# A nanobody against the helical face of an ArsR family regulator

The surface covered by this nanobody lay on an ArsR family transcriptional regulator from the TACK group. It spanned several helices and a connecting loop, mixing exposed charges and hydrogen-bonding groups with nonpolar patches.

Target sequence: MSELYARIMANDVQKEIIKNLKEGEKTTSQLTEAINKLTPTGIPPLTVYLQAWFLEQKGLISSTGEGIERTYRLTDKWKELEAQAQKS

Starting nanobody: QVQLVESGGGLVQAGGSLKVSCAASGRIFGIDPTAWFRQAPGKEREFVSGIGFLGSTDYADSVKGRFTISRDNTKNTVSLQMDSLKPEDTAVYYCAAVGLFGSYGRPLEDYFYWGQGTQVTVSS

Here is the predicted structure of the unmutated complex.
């Protein structure tokens, strides 16, 4: 279980998605804007969407909307995963 | 299609340094995660180092502090500087890339594109 947490924290885009969602719900565009402040190259919103999709498939975030512009939020499963990782 | 080519392998004495490089055709290194794996004879291919979408780096414990991964987006290259080399570092070194739409990490299953490898041999 802590292996999943470590994998997420080692993936720089997935890590930044989680960090931003701790501040509240964010859209794909809001996440992309925040992430692109961290890099001179920038990444496209589609990359953010796909990385968020992986997190959602694990039940760690959830979203509403259609297409790639979605509104995301953390789930209770994420909170449980993070709490377990911090006990180590 | 994406094509990865490693270079810079060779023979080096223990304690020495070597730099291996990975060149890609296409737009793979602008934003795509890239990693180095290595495989010694009779052993499984293992993660060495990786660089993520945003330039964050990761290192296997066995190489941390000795190896440095870097990326040059203008040249479409990813390089691994290997210092303080040990005989245990002897292996074929492979570069690997996920592509724009993949997830990435340490497991080799995350990597869709692979080079043919470059031999690094560290003599005692």
């Amino acid at each position: 279980m802590s292996e999943l947490y470590a994998r997420i924290m080692a993936n720089d885009v997935q890590k930044e998605i989680i960090k931003n969602l701790k501040e509240g719900e964010k859209t794909t565009s809001q996440l992309t804007e925040a992430i692109n402040k961290l890099t001179p190259t920038g990444i496209p919103p589609l990359t953010v969407y796909l990385q968020a999709w992986f997190l959602e498939q694990k039940g760690l975030i959830s979203s509403t909307g259609e297409g790639i512009e979605r509104t995301y939020r953390l789930t209770d499963k994420w909170k449980e995963l993070e709490a377990q990782a911090q006990k180590s | 299609q994406v094509q990865l080519v490693e270079s810079g392998g060779g023979l080096v004495q223990a304690g020495g340094s070597l730099k291996v490089s990975c060149a890609a055709s296409g737009r793979i290194f602008g934003i795509d995660p890239t990693a180095w794996f290595r495989q010694a004879p009779g052993k499984e291919r293992e993660f060495v180092s990786g660089i993520g979408f945003l330039g964050s780096t990761d290192y296997a414990d066995s190489v941390k502090g000795r190896f440095t991964i870097s990326r040059d987006n203008t040249k479409n290259t990813v390089s691994l500087q290997m210092d303080s080399l040990k005989p245990e570092d002897t292996a074929v070194y492979y570069c690997a890339a996920v592509g724009l739409f993949g997830s990435y990490g340490r497991p080799l299953e995350d990597y869709f594109y692979w080079g043919q490898g470059t031999q690094v041999t560290v003599s005692s």

Every structure and every effect on binding here came from computational prediction, and none was measured. Residues are numbered sequentially along each chain, without an antibody numbering scheme.

At the start, the binder's CDR2 loop gathered hydrogen bonds around target D12, while CDR3 reached target R7, Q14, L50 and their neighbors. Each variant was built on, and compared with, the best design so far, called the incumbent.

## CDR1 and the contacts around target D12

G30S improved predicted affinity and became the incumbent. Neither glycine nor serine at this CDR1 position held a steady contact with the target, so the contacts did not explain the gain.

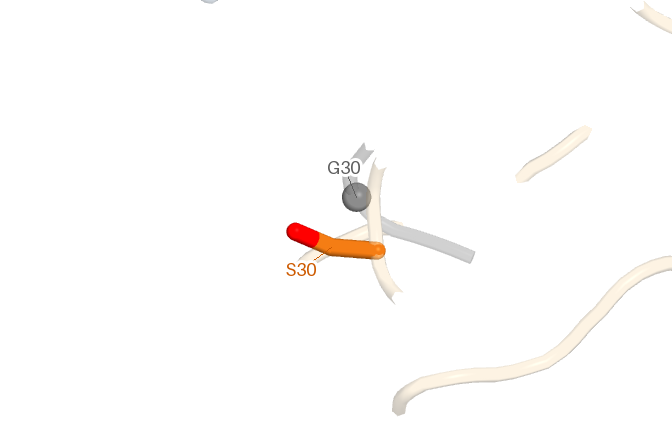
G30S is shown with no target residue near enough to draw; in close-ups, old side chains are gray, new ones orange and target residues blue. Here and below, any dashes link polar atoms that lie close in one sampled model; the discussion ignores those that don't recur across predictions.

Introducing Y104I lowered predicted affinity. The CDR3 tyrosine had rested against target N11 and hydrogen-bonded to target D12, including its backbone. Isoleucine kept the packing but had no hydroxyl for those bonds. Binder G102 and S103 also lost hydrogen bonds, suggesting that the tyrosine helped position the loop.

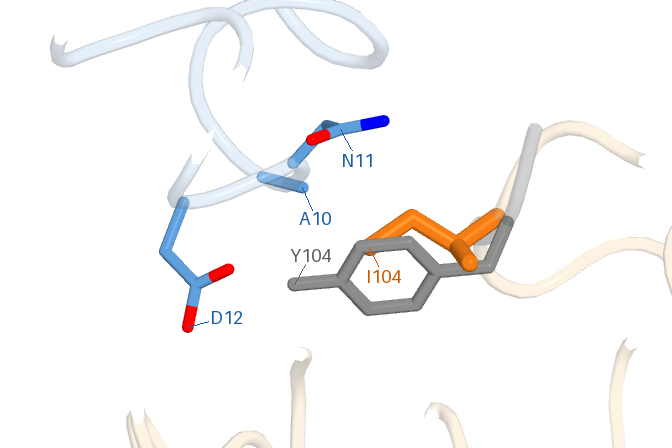
Y104I is shown beside target A10, N11 and D12.

The predicted effect of S56Q + L100F + Y104F on binding was strongly detrimental. Binder S56 and Y104 had both hydrogen-bonded to target D12, while binder L100 only grazed target L50. The variant could not be placed reliably. Removing the hydroxyls near the aspartate was a plausible cause, although no change was isolated.

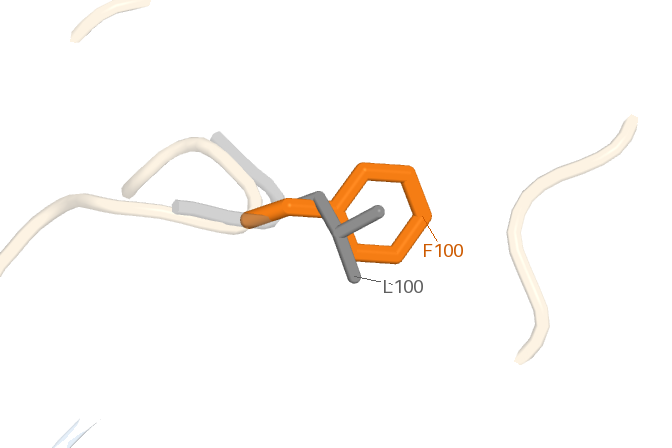
L100F is overlaid on the incumbent's pose, with no target residue near enough to draw.

## CDR2 and the patch around target V13

With G52S, the design was predicted to rank below the incumbent as a binder. Glycine had scarcely reached target D12, and serine hydrogen-bonded to it, but the pose shifted. Binder F53 exchanged target T47 and Q51 for D12 and I43, and binder L54 exchanged target V13 for L38. The new bond apparently did not repay the rearranged packing.

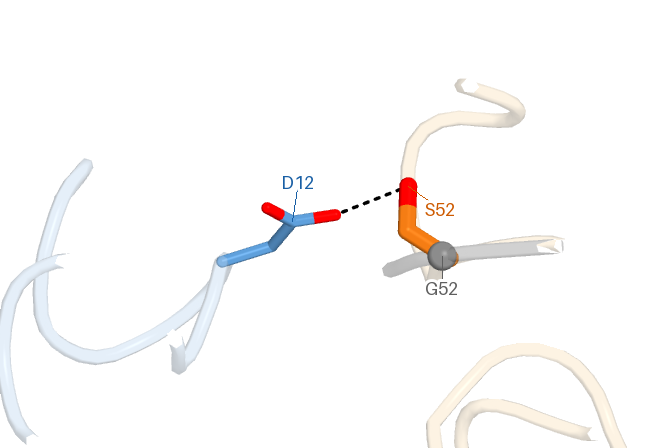
G52S is shown at target D12, with the old binder overlaid on the new pose.

L54G greatly weakened predicted affinity. Leucine had nestled among target D12, V13, I35, T39 and I43, with its backbone bonded to D12. Glycine left no dependable pose, probably because it uncovered this largely nonpolar patch and loosened the loop.

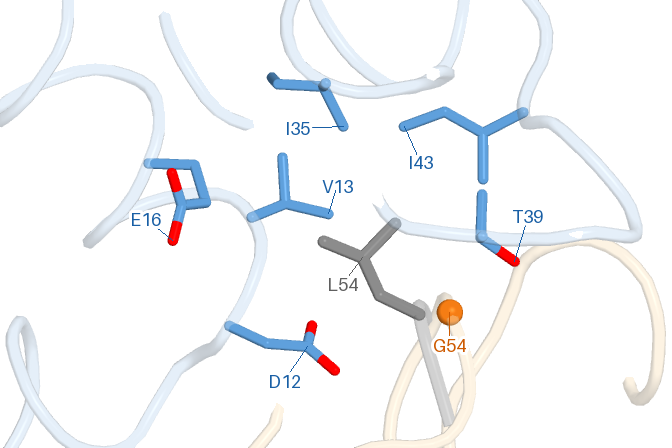
L54G is overlaid on the incumbent's pose among target D12, V13, E16, I35, T39 and I43.

Putting F53R into the binder reduced its expected affinity. Arginine preserved the backbone bond to target D12 and the packing against target V13 and T47, but lost target Q51. Binder S103 also lost its bond to target N11. A flat ring seemed to fill this site better than a flexible, charged chain.

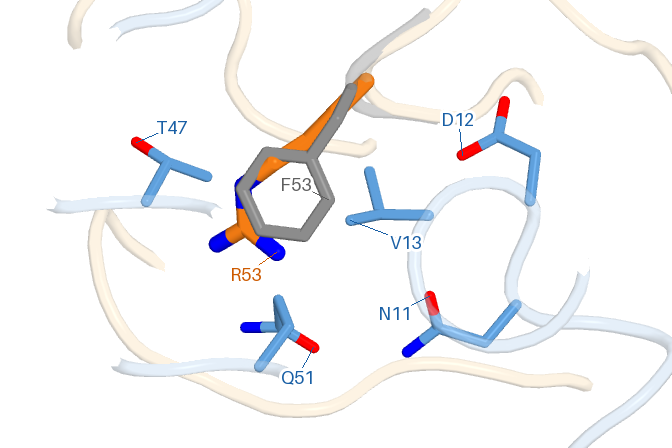
F53R is shown with target N11, D12, V13, T47 and Q51.

The computed effect of L54S + F101L + P107R on binding was severely unfavorable. Previously, binder L54 had covered the nonpolar patch, F101 had leaned on target L50, and P107 had brushed target R7. No trustworthy pose emerged. A small polar residue at position 54 may have hurt as glycine had, but the other changes could have contributed.

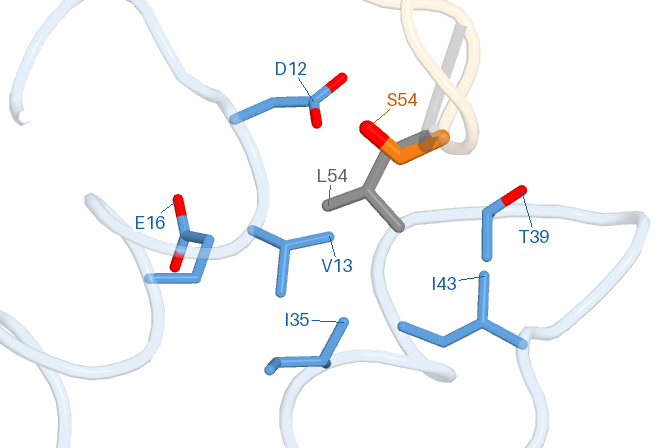
L54S is overlaid on the incumbent's pose beside target D12, V13, E16, I35, T39 and I43.

## Binder position 52 and the edge near target R7

With I28V + G52S + P107R, the binder fell below the incumbent in predicted binding. Position 28 in CDR1 made no lasting contact either way. Serine again bonded to target D12, and arginine replaced proline's glancing contact with a salt bridge to target E3. As with G52S alone, the pose moved, and binder F53 lost target T47 and Q51 while binder L54 lost target V13. The added polar contacts again seemed insufficient compensation.

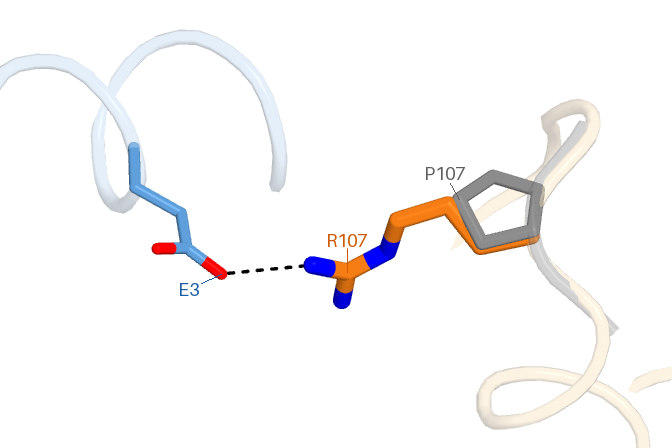
P107R is shown near target E3, with the old binder overlaid on the new pose.

D110Y sharply weakened modelled affinity. The CDR3 aspartate had formed a salt bridge with target R7, whereas uncharged tyrosine found no steady partner. Contacts appeared elsewhere, at target T39 and Q51, but binder F53 and L54 lost their backbone bonds to target D12. That disruption of CDR2 may have mattered as much as the missing charge.

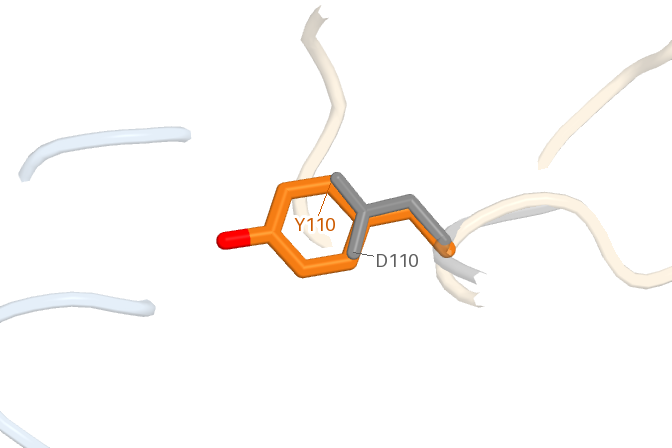
D110Y is shown with the old binder overlaid on the new pose and no target residue near enough to draw.

Introducing D32P + G52L + P107E raised predicted affinity, and all three changes joined G30S in the incumbent. Leucine packed against target D12, which glycine had only skimmed; neither P32 nor E107 of the binder held a steady contact. In a shifted pose, binder F29 met target L46, S30 bonded to target T47, and the L100 backbone bonded to target Q51.

Binder F53 gave up target T47 and Q51, and the binder's S56 backbone released target D12. The fresh CDR1 and CDR3 contacts may have outweighed these losses, but no single change could be credited.

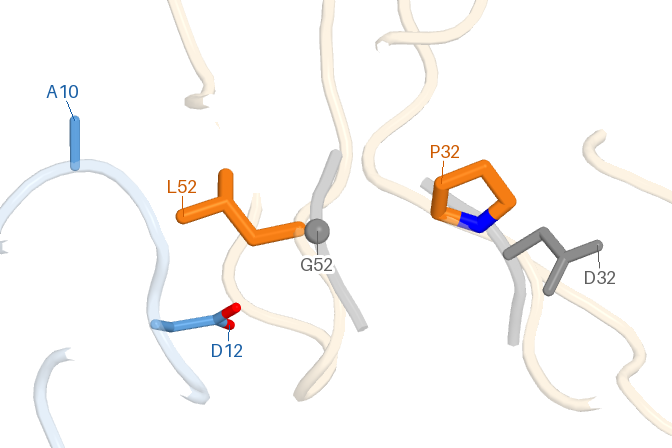
G52L and D32P are shown with target A10 and D12.

The predicted effect of D110L on binding was about neutral, so the incumbent stayed. Binder D110 no longer held target R7 in this pose, and leucine made no steady contact either, although binder F101 gained packing against target Q51. The aspartate's value apparently depended on the pose, though this replacement also differed from the earlier tyrosine.

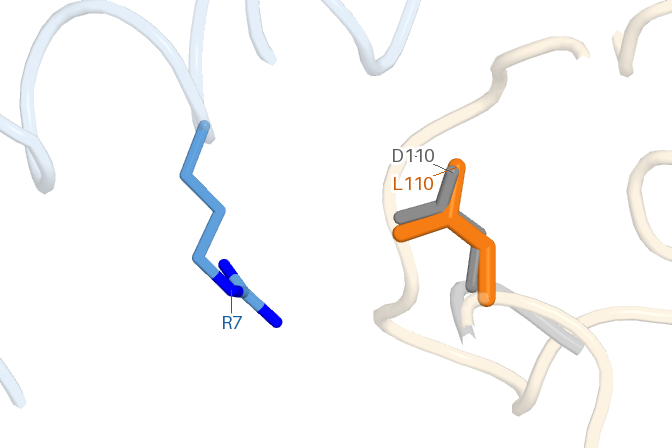
D110L is shown near target R7.

## The binder's aromatic side chains

With F29L + L52N + F53K, the design was expected to rank far below the incumbent as a binder. Binder F29, L52 and F53 had packed against target L46, D12 and V13, respectively, and the variant had no reliable placement. Shrinking one nonpolar side chain and making the others polar or charged probably eroded that packing.

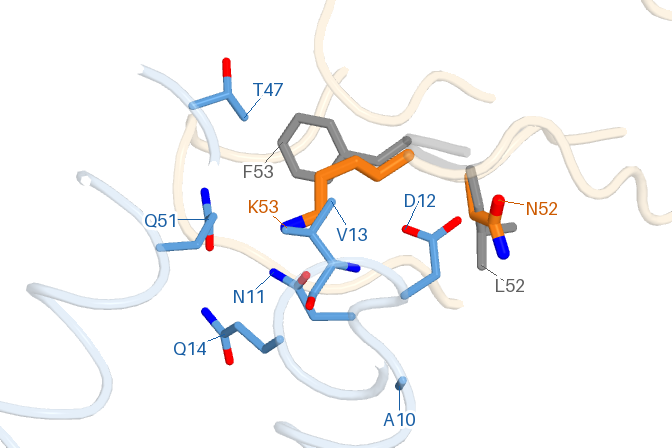
F53K and L52N are overlaid on the incumbent's pose with target A10, N11, D12, V13, Q14, T47 and Q51.

S30M + F53K + F101R greatly weakened computed affinity. Binder S30 had bonded to target T47, F53 had covered target V13, and F101 had lain against target L50, W53 and F54. The new pose was too uncertain to read. Positive charges likely suited these nonpolar surfaces poorly, but although F53K recurred here, it was never tested alone.

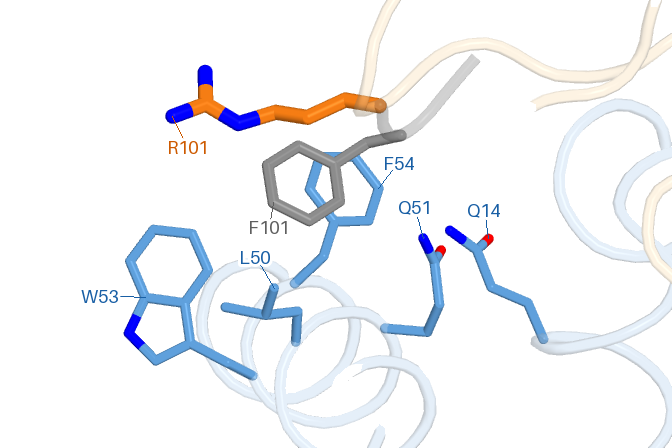
F101R is overlaid on the incumbent's pose among target Q14, L50, Q51, W53 and F54.

## The target's T41 loop and the following helix

Introducing G55Q raised the binder's predicted affinity, and the change was carried forward. The CDR2 glycine had made only marginal contact with target D12, whereas glutamine, with its long polar side chain, hydrogen-bonded to target T41. Binder F29 also reached target L50, F53 regained target Q51, and the F101 backbone bonded to target Q14. The added bond may have helped seat all three loops.

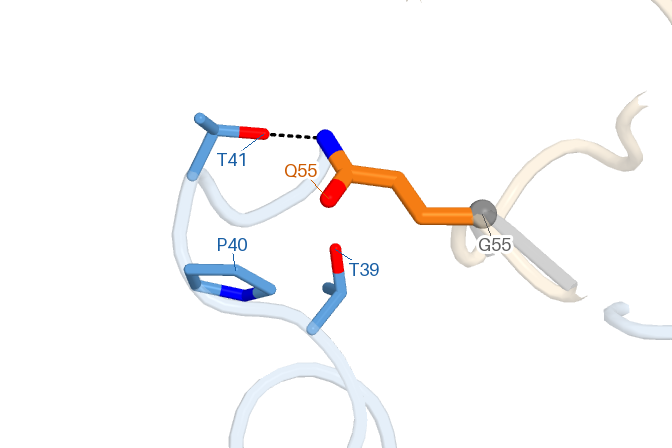
G55Q is shown beside target T39, P40 and T41.

The modelled effect of S30H on binding was detrimental. Serine had both touched and hydrogen-bonded to target T47. Histidine packed against target I43 and T47 without that bond, and binder F101 lost its backbone bond to target Q14. A small hydroxyl seemed to fit better here than a bulky ring.

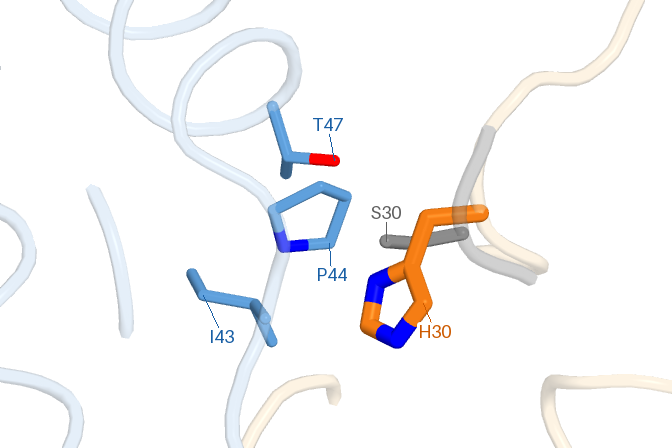
S30H is shown with target I43, P44 and T47.

With F101L, predicted binding ranked far below the incumbent's. Leucine still touched target L50, W53 and F54, but lost phenylalanine's packing against target Q51 and its backbone bond to target Q14. Nonpolar character alone appeared insufficient; the broader ring probably filled the site and held the CDR3 backbone in place.

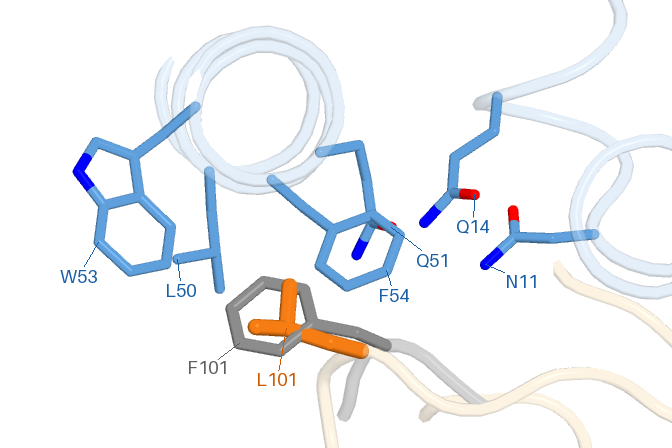
F101L is shown among target N11, Q14, L50, Q51, W53 and F54.

## The whole interface

The best design carried G30S + D32P + G52L + G55Q + P107E. Its predicted binding was far better than the starting nanobody's, and its interface was modelled with confidence.

Final sequence: QVQLVESGGGLVQAGGSLKVSCAASGRIFSIPPTAWFRQAPGKEREFVSGILFLQSTDYADSVKGRFTISRDNTKNTVSLQMDSLKPEDTAVYYCAAVGLFGSYGRELEDYFYWGQGTQVTVSS

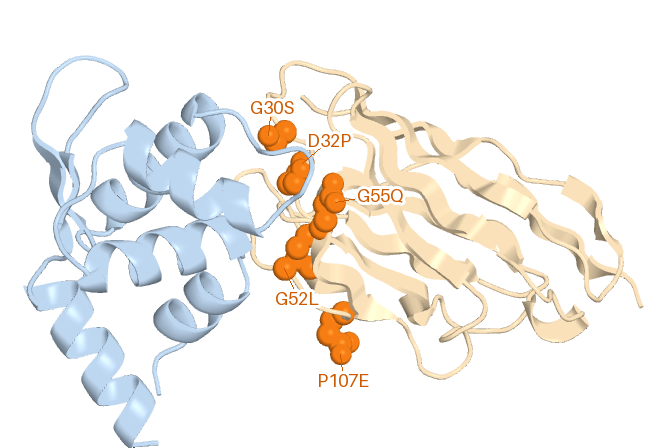
The final complex is shown with the target pale blue, the binder pale orange and the changed side chains as orange spheres.

The predictions favored a binder whose CDR2 backbone bonded to target D12, with an aromatic F53 over target V13 and a nonpolar L54 covering target V13, I35 and I43. In CDR3, they favored phenylalanine at position 101 against target L50, Q51, W53 and F54. Around these anchors, they favored a small hydroxyl at binder position 30 for target T47 and glutamine at 55 for target T41. Binder F29 added nonpolar packing, while L52 was supported only together with P32 and E107.

They disfavored shrinking binder L54 or F101, placing a positive charge at 53, putting bulk at 30, and gaining a hydrogen bond through serine at 52 at the expense of neighboring packing. Binder Y104 and D110 were best left alone in poses where their side chains had polar partners.